The starting design is a nanobody (VHH) modelled against an anti-anti-sigma factor from Propionibacteriales, or possibly one domain of that protein. All structures and outcomes described here come from computation, and none has been measured. Residues are numbered sequentially along each chain, without an antibody numbering scheme.

Target sequence: MRDVEVVDRGSHEIVVFLRGDIDDAMEHDLRAALREIALLEEINDLDRVVVDARDVTTMGRAGLCFLLNLERYGEGRFEVDLSALSRPALRALERSHWHHLPVEA

Starting nanobody sequence: QVQLQESGGGLVQAGGSLRLSCAASGNISGLFITGWYRQAPGKERELVAGISVFGSTKYADSVKGRFTISRDNAKNTVYLQMNSLKPEDTAVYYCAVGRTLNSFRLASMDYWGQGTQVTVSS

Here is the predicted structure of the unmutated complex.
Amino acid sequence: MRDVEVVDRGSHEIVVFLRGDIDDAMEHDLRAALREIALLEEINDLDRVVVDARDVTTMGRAGLCFLLNLERYGEGRFEVDLSALSRPALRALERSHWHHLPVEA
Amino acid sequence: QVQLQESGGGLVQAGGSLRLSCAASGNISGLFITGWYRQAPGKERELVAGISVFGSTKYADSVKGRFTISRDNAKNTVYLQMNSLKPEDTAVYYCAVGRTLNSFRLASMDYWGQGTQVTVSS
């Protein structure tokens, strides 16, 4: 299973659900999710984006790039909160070398 | 539980340098952001510098070009190199860590060190 879902909770908050194998096969879906968040921020002036990754089974390069791009886009705009992480997602995030990942628009 | 140990503070002449260290121990899983904060007498605690798990850094305008934050992942230690120190840098310096990805707001920090005094004489 590979899934990314953007849910507008109102009150200037969005939740992004990541589920299953978040790998390079999801690159287009992750890019589309980032674009959707950017549009919602322009419309509603977001305070917070919560990433819920409790159901992630693997986190690959595309998932890490998504999180990096989300962090960079959110700077000066909104908080990015990682409130629920599976162990695979947490380990991938803690051990990655972010300076070698490409930044995508 | 997480313990943060600051070190490297002290008394220094204006124009001098100090390097602060923040060593983290305990269950540090899921702590993605580290910040250095300072509080002078009668003032609110303010961010000085921060670093994320991505290596992104942020600095207060008053310290840009003079202070550098860095991280040694092998030692679970974050450093603040303070150069060209001024009397207005005199404060207690605190390190803090949080679970957010990019927020350095005081309320976003989950654990705080005890603080280390930095005194800059004219």
């Amino acid at each position: 299973m590979r899934d990314v879902e953007v849910v507008d909770r109102g009150s200037h908050e969005i939740v992004v659900f990541l589920r299953g194998d978040i790998d390079d096969a999801m690159e287009h879906d992750l890019r589309a999710a980032l674009r959707e968040i950017a549009l919602l921020e322009e419309i509603n002036d977001l305070d917070r984006v919560v990433v819920d990754a409790r159901d992630v089974t693997t986190m690959g390069r595309a998932g890490l790039c998504f999180l990096l791009n989300l962090e960079r886009y959110g700077e000066g705009r909104f908080e990015v909160d990682l409130s629920a992480l599976s162990r695979p997602a947490l380990r991938a995030l803690e051990r990655s070398h972010w300076h070698h990942l490409p930044v995508e628009a | 539980q997480v313990q943060l140990q600051e070190s490297g503070g002290g008394l220094v002449q204006a124009g001098g340098s100090l390097r602060l260290s923040c060593a983290a121990s305990g269950n540090i899983s899921g702590l993605f952001i580290t910040g250095w904060y300072r509080q002078a007498p009668g003032k609110e605690r303010e961010l000085v510098a921060g670093i994320s798990v991505f290596g992104s850094t942020k600095y207060a305008d008053s310290v840009k070009g003079r202070f550098t934050i860095s991280r040694d992942n092998a030692k679970n230690t974050v450093y603040l190199q303070m150069n060209s120190l001024k009397p207005e840098d005199t404060a207690v310096y605190y390190c803090a860590v949080g679970r957010t990805l990019n927020s350095f707001r005081l309320a976003s920090m989950d654990y705080w060190g005890q603080g280390t005094q930095v005194t800059v004489s004219s």

All three binder loops reach the target. In CDR1, Ser29 and the backbone of Gly30 hydrogen-bond to target Glu94, while Phe32 rests on target Leu82, Leu85, Leu90 and Leu93. In CDR2, Phe54 lies against target Leu67, Leu68, Glu71, Leu93 and Trp98, the backbone of Val53 bonds to Trp98, and Ser56 bonds to Glu71. CDR3 follows a target strand: Leu101 pairs backbone to backbone with Val80, Asn102 bonds to the backbone of Phe78 and Val80, and Ser103 and Arg105 meet Glu79 through a hydrogen bond and a salt bridge, respectively. Each variant carries substitutions in the binder and is compared with the parent sequence, the best design up to that point.

The first variant, p.Ile28Leu in CDR1, ranks level with the parent sequence. Ile28 only grazes target Glu94, and leucine makes no lasting contact. The backbone bond from binder Val53 to target Trp98 also disappears, at no evident cost. Isoleucine is retained.

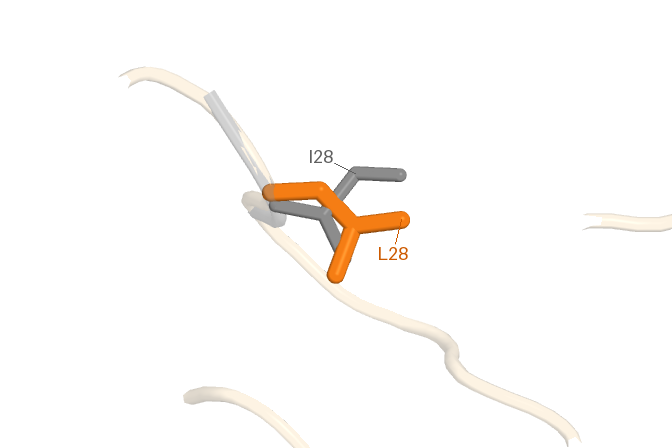
Close-up of p.Ile28Leu with the old binder laid onto the new pose, the old side chain gray and the new one orange; target residues, blue in these views, are too distant to be drawn. Dashes in these pictures mark polar contacts in a single prediction; the text goes by what most predictions agree on, which may be fewer bonds.

In CDR3, p.Asn102Lys is predicted to weaken binding. Asn102 fits against target Glu71, Glu79 and Val80 and bonds to the target backbone, whereas the lysine variant cannot be placed with confidence. The nearby glutamates might seem to invite a positive charge, but a long side chain probably fits poorly so close to the strand.

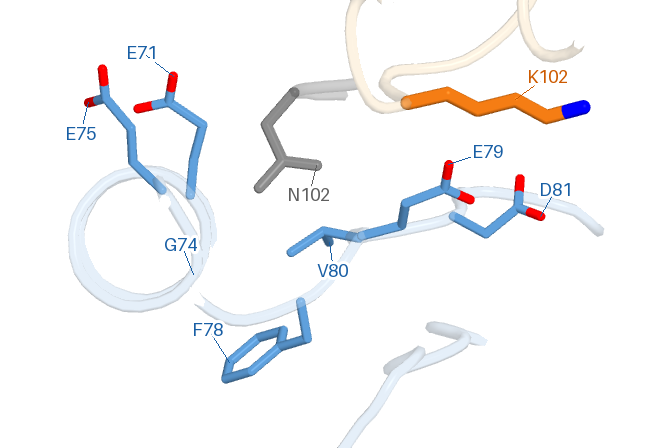
Close-up of p.Asn102Lys, laid onto the earlier pose, near target Glu71, Phe78, Glu79 and Val80.

The CDR2 substitution p.Phe54Ile ranks far lower. The phenylalanine ring spans target Leu67, Leu68, Leu93 and Trp98, and with isoleucine no reliable pose emerges. Hydrophobicity alone thus appears insufficient, as a shorter, branched side chain presumably cannot cover the same surface.

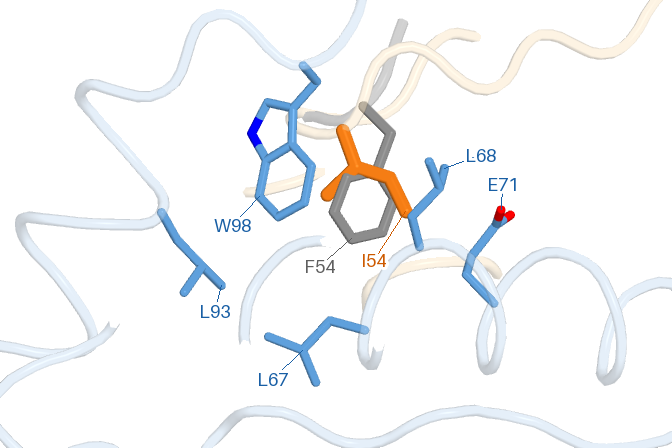
Close-up of p.Phe54Ile with target Leu67, Leu68, Glu71, Leu93 and Trp98.

Next door, p.Val53Ser ranks lower and leaves the binder's placement uncertain. Val53 bonds to target Trp98 through its backbone, which serine could also do. The cost may therefore come from putting a small polar group beside a nonpolar surface, or from altering the loop's shape.

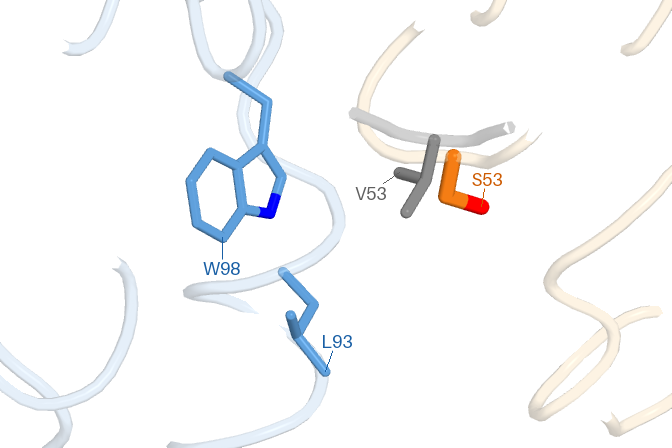
Close-up of p.Val53Ser with target Leu93 and Trp98.

Also in CDR2, p.Gly55Asn is predicted to strengthen binding and enters the parent sequence. Neither residue touches the target consistently, so contacts do not explain the gain. Asparagine suits many of the turns that glycine occupies and might make this one less flexible.

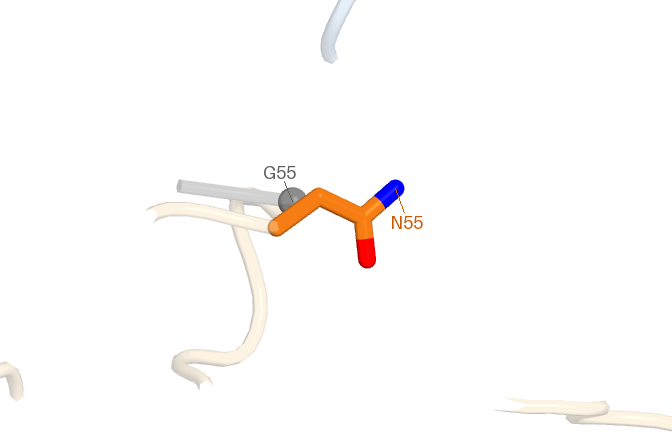
Close-up of p.Gly55Asn, with no target residue near enough to draw.

With p.Ser56Phe, the design ranks far lower. Ser56 in CDR2 hydrogen-bonds to target Glu71, and the phenylalanine variant has no dependable pose. In this parent sequence, losing the hydroxyl or accommodating a large ring may be too costly, and serine stays.

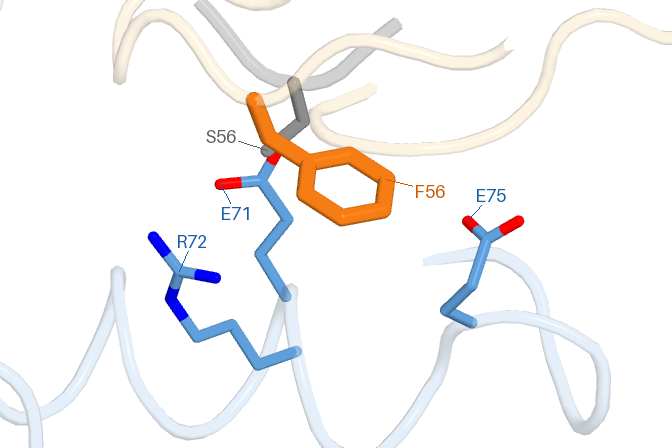
Close-up of p.Ser56Phe with target Glu71, Arg72 and Glu75.

The CDR1 variant p.Leu31Phe ranks higher and is carried forward. Position 31 makes no steady contact with the target before or after. The ring could help support the loop that presents binder Phe32, although the contacts offer no evidence for this.

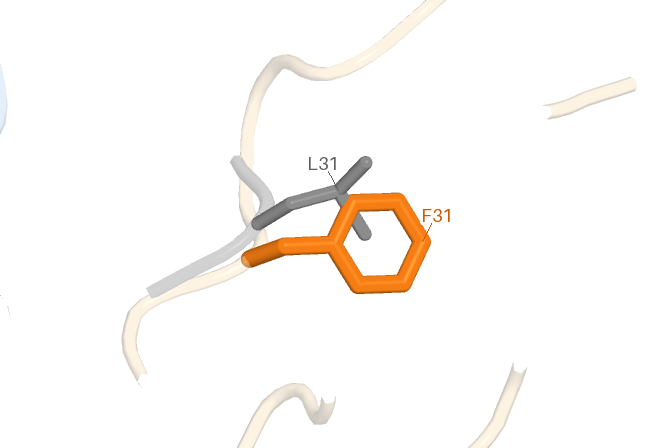
Close-up of p.Leu31Phe, with no target residue in drawing range.

Back in CDR3, p.Asn102Val is predicted to weaken binding greatly. The asparagine's bonds to the backbone of target Phe78 and Val80 give way to packing and a backbone bond at Glu71, and the pose shifts. Binder Leu101 gains contacts with target Leu67, Leu68 and Glu71, but Phe32 loses Leu82, Phe54 loses Leu67, and Ser52 loses a hydrogen bond to Glu71. Valine branches close to the backbone and may prevent the loop from lying along the strand.

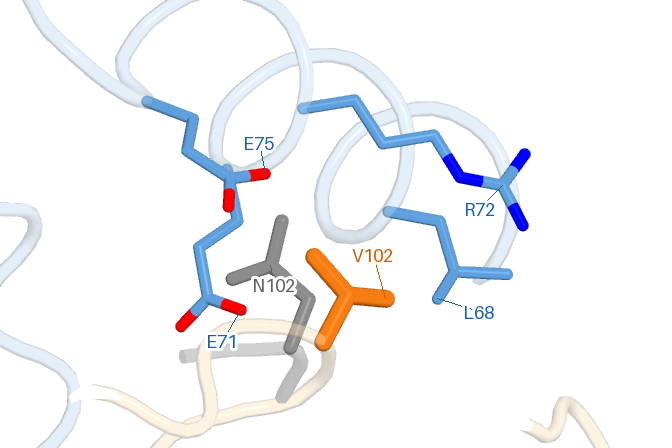
Close-up of p.Asn102Val, the old binder laid onto the new pose, with target Leu68, Glu71, Arg72 and Glu75.

One position further along, p.Ser103Ala leaves the ranking essentially unchanged and is not adopted. In this parent sequence Ser103 simply packs against target Glu79, and alanine does likewise, which suggests that the hydroxyl adds little.

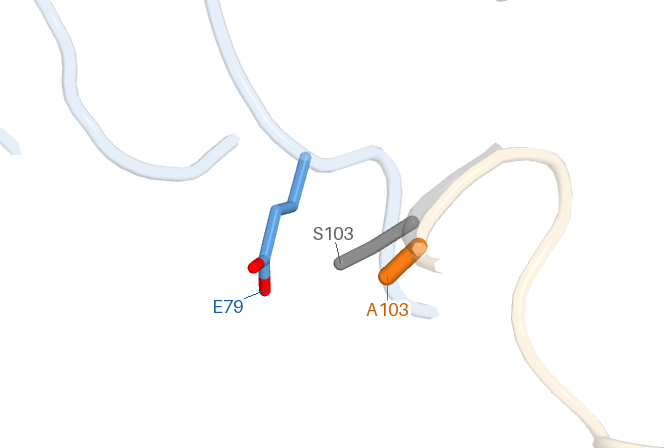
Close-up of p.Ser103Ala with target Glu79.

The substitution p.Asn102Gly ranks higher and joins the parent sequence. Glycine gives up the bonds to the backbone of target Phe78 and Val80 and merely brushes Glu79. Elsewhere, binder Ser108 loses a hydrogen bond to Glu79, while Val53 regains its backbone bond to Trp98. Taken with the lysine and valine variants, this suggests that room and backbone freedom matter more here than side-chain contacts. Glycine, and to a lesser degree asparagine, can adopt backbone angles that are unfavorable for most residues.

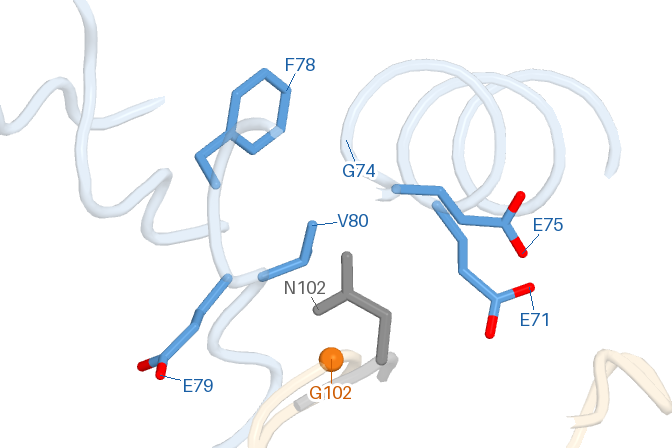
Close-up of p.Asn102Gly with target Glu71, Phe78, Glu79 and Val80.

Repeated beside Gly102, p.Ser103Ala is predicted to strengthen binding and is kept. Here the serine both packs on target Glu79 and hydrogen-bonds to it, and alanine preserves only the packing. The contacts do not account for the improvement, but the neighboring glycine may have changed which residue best suits the loop.

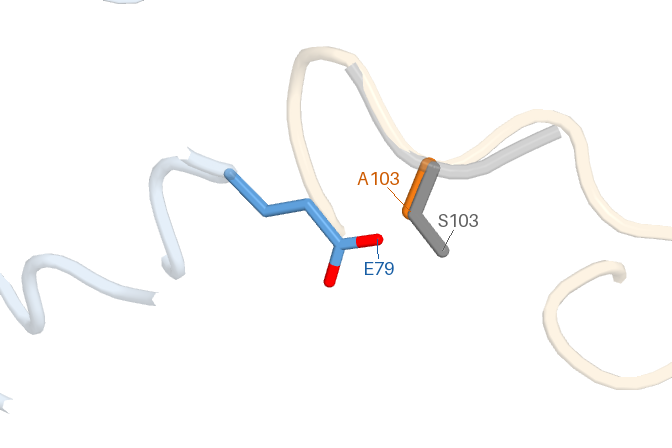
Close-up of p.Ser103Ala with target Glu79.

The double variant combining p.Ser56Phe in CDR2 with p.Phe104Trp in CDR3 ranks higher, and both substitutions are carried forward. By now Ser56 is scarcely in contact with target Glu71, and Phe56 lies across Leu68, Glu71 and Arg72, whose aliphatic portions can support a ring. Position 104 has no stable target contact with either side chain. The new packing is a plausible contributor, but p.Ser56Phe alone ranked far lower in an earlier parent sequence. The reversal could reflect Trp104, the intervening substitutions or both, so neither member of the pair can be credited separately.

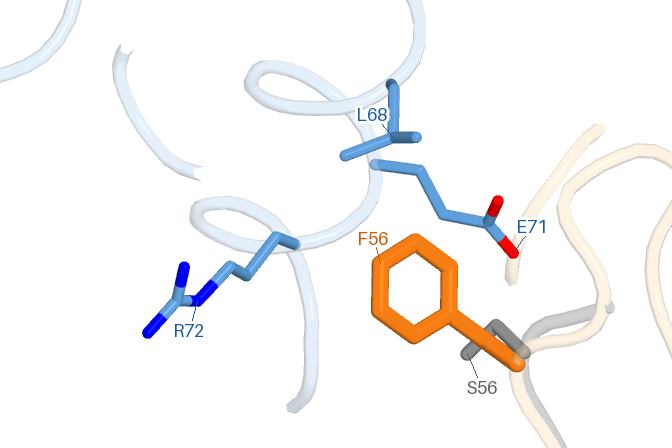
Close-up of p.Ser56Phe with target Leu68, Glu71 and Arg72.

Together, p.Phe32Met in CDR1 and p.Ser52Asp in CDR2 rank far lower, and the complex is no longer modelled with confidence. Phe32 covers target Leu82, Leu90 and Leu93, and Ser52 hydrogen-bonds to Glu71. Flexible methionine may fill the leucine patch less well, while aspartate would bring a negative charge up to a glutamate. Either could be responsible.

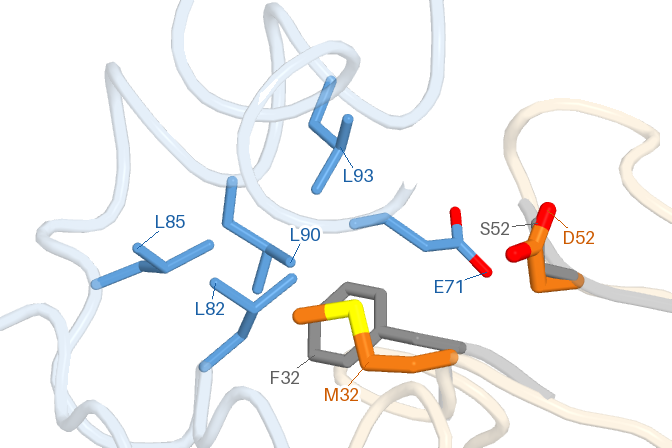
Close-up of p.Phe32Met and p.Ser52Asp, laid onto the earlier pose, with target Glu71, Leu82, Leu85, Leu90 and Leu93.

Predicted binding weakens with p.Ala103Asn in CDR3. Asparagine still packs on target Glu79, but binder Phe56 leaves Leu68 and Arg72 for Glu75. A larger residue at 103 may nudge the binder enough to disturb CDR2, consistent with the better showing of serine and alanine.

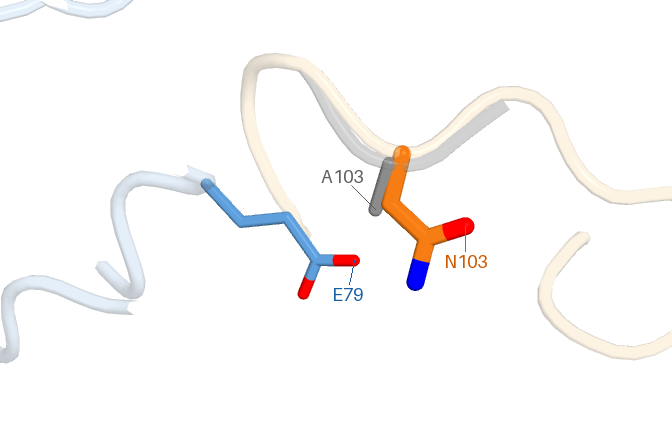
Close-up of p.Ala103Asn with target Glu79.

Further along CDR3, p.Ala107Glu makes no appreciable difference to the ranking. Neither side chain engages the target, which probably explains why the added charge is tolerated. Alanine remains.

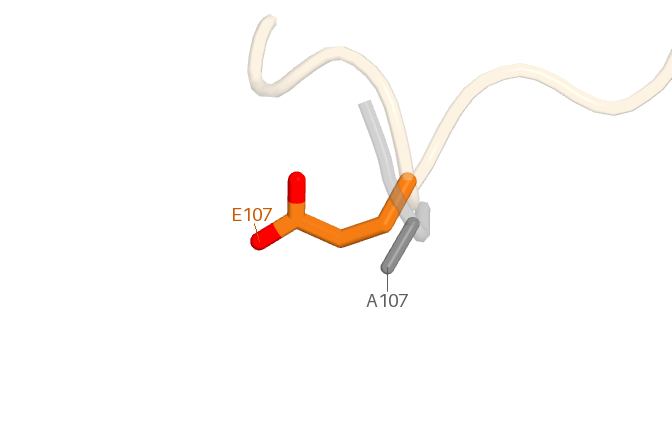
Close-up of p.Ala107Glu, with no target residue close enough to show.

In CDR1, p.Gly30Arg ranks about the same as the parent sequence and is set aside. The backbone bond from Gly30 to target Glu94 is lost, as is the bond from binder Ser29. In exchange, arginine bonds to the backbone of target Leu85 and packs on Leu90, so gains and losses appear to cancel.

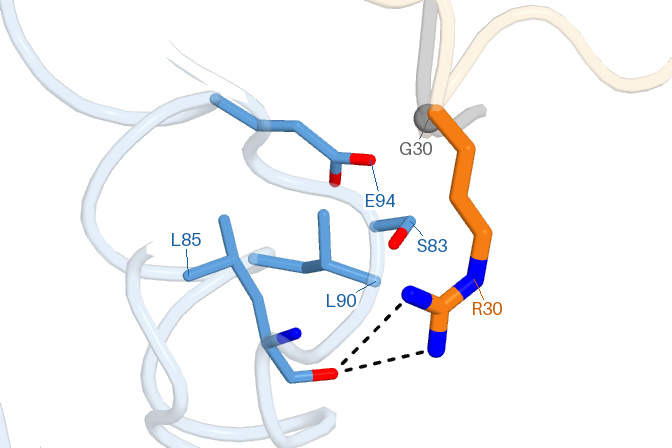
Close-up of p.Gly30Arg with target Ser83, Leu85, Leu90 and Glu94.

The adjacent substitution p.Ser29Arg ranks lower. Where serine hydrogen-bonds to target Glu94, arginine forms a salt bridge and also packs on Leu90, but it approaches the like charge of target Arg87. Binder Gly30 loses its bond to Glu94, and both Phe32 and Val53 lose contact with Leu93. Repulsion and disturbed packing seem to outweigh the salt bridge.

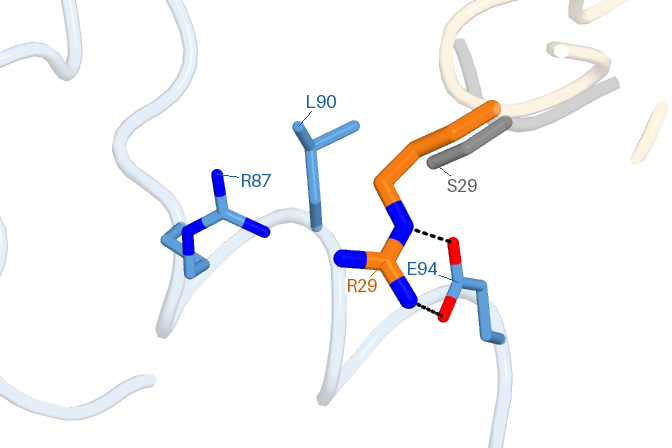
Close-up of p.Ser29Arg with target Arg87, Leu90 and Glu94.

The best design overall carries p.Leu31Phe, p.Gly55Asn, p.Ser56Phe, p.Asn102Gly, p.Ser103Ala and p.Phe104Trp. It ranks far higher than the starting design, and its interface is predicted with confidence.

Final nanobody sequence: QVQLQESGGGLVQAGGSLRLSCAASGNISGFFITGWYRQAPGKERELVAGISVFNFTKYADSVKGRFTISRDNAKNTVYLQMNSLKPEDTAVYYCAVGRTLGAWRLASMDYWGQGTQVTVSS

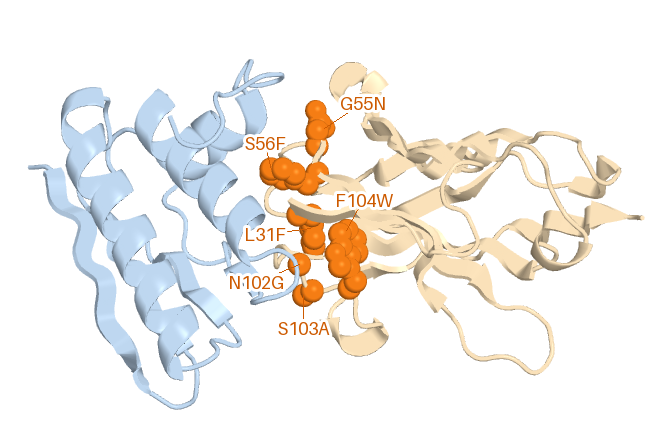
The whole final complex, with the target pale blue, the binder pale orange and the side chains that differ from the start as orange spheres.

For this target, the predictions favor a binder that covers a leucine-rich surface with aromatic and other nonpolar side chains. Binder Phe54 rests on target Leu67, Leu68, Leu93 and Trp98, Phe32 on Leu82, Leu90 and Leu93, and Val53 on Leu93. Phe56 extends this cover to Leu68, Glu71 and Arg72, although it is favored only in the later sequence and alongside Trp104. Along the target strand, the preferred CDR3 keeps Leu101 paired with Val80, followed by flexible Gly102 and small Ala103. Polar contacts with the target's glutamates complete the interface: Ser29 and the Gly30 backbone with Glu94, Ser52 with Glu71, and Arg105 with Glu79. Phe31 and Asn55 are also favored, despite making no steady contact.

The predictions disfavor isoleucine at binder position 54, serine at 53, lysine or valine at 102, asparagine at 103, and methionine at 32 combined with aspartate at 52. They also argue against adding positive charge merely because a glutamate is near, particularly at position 29, within reach of target Arg87.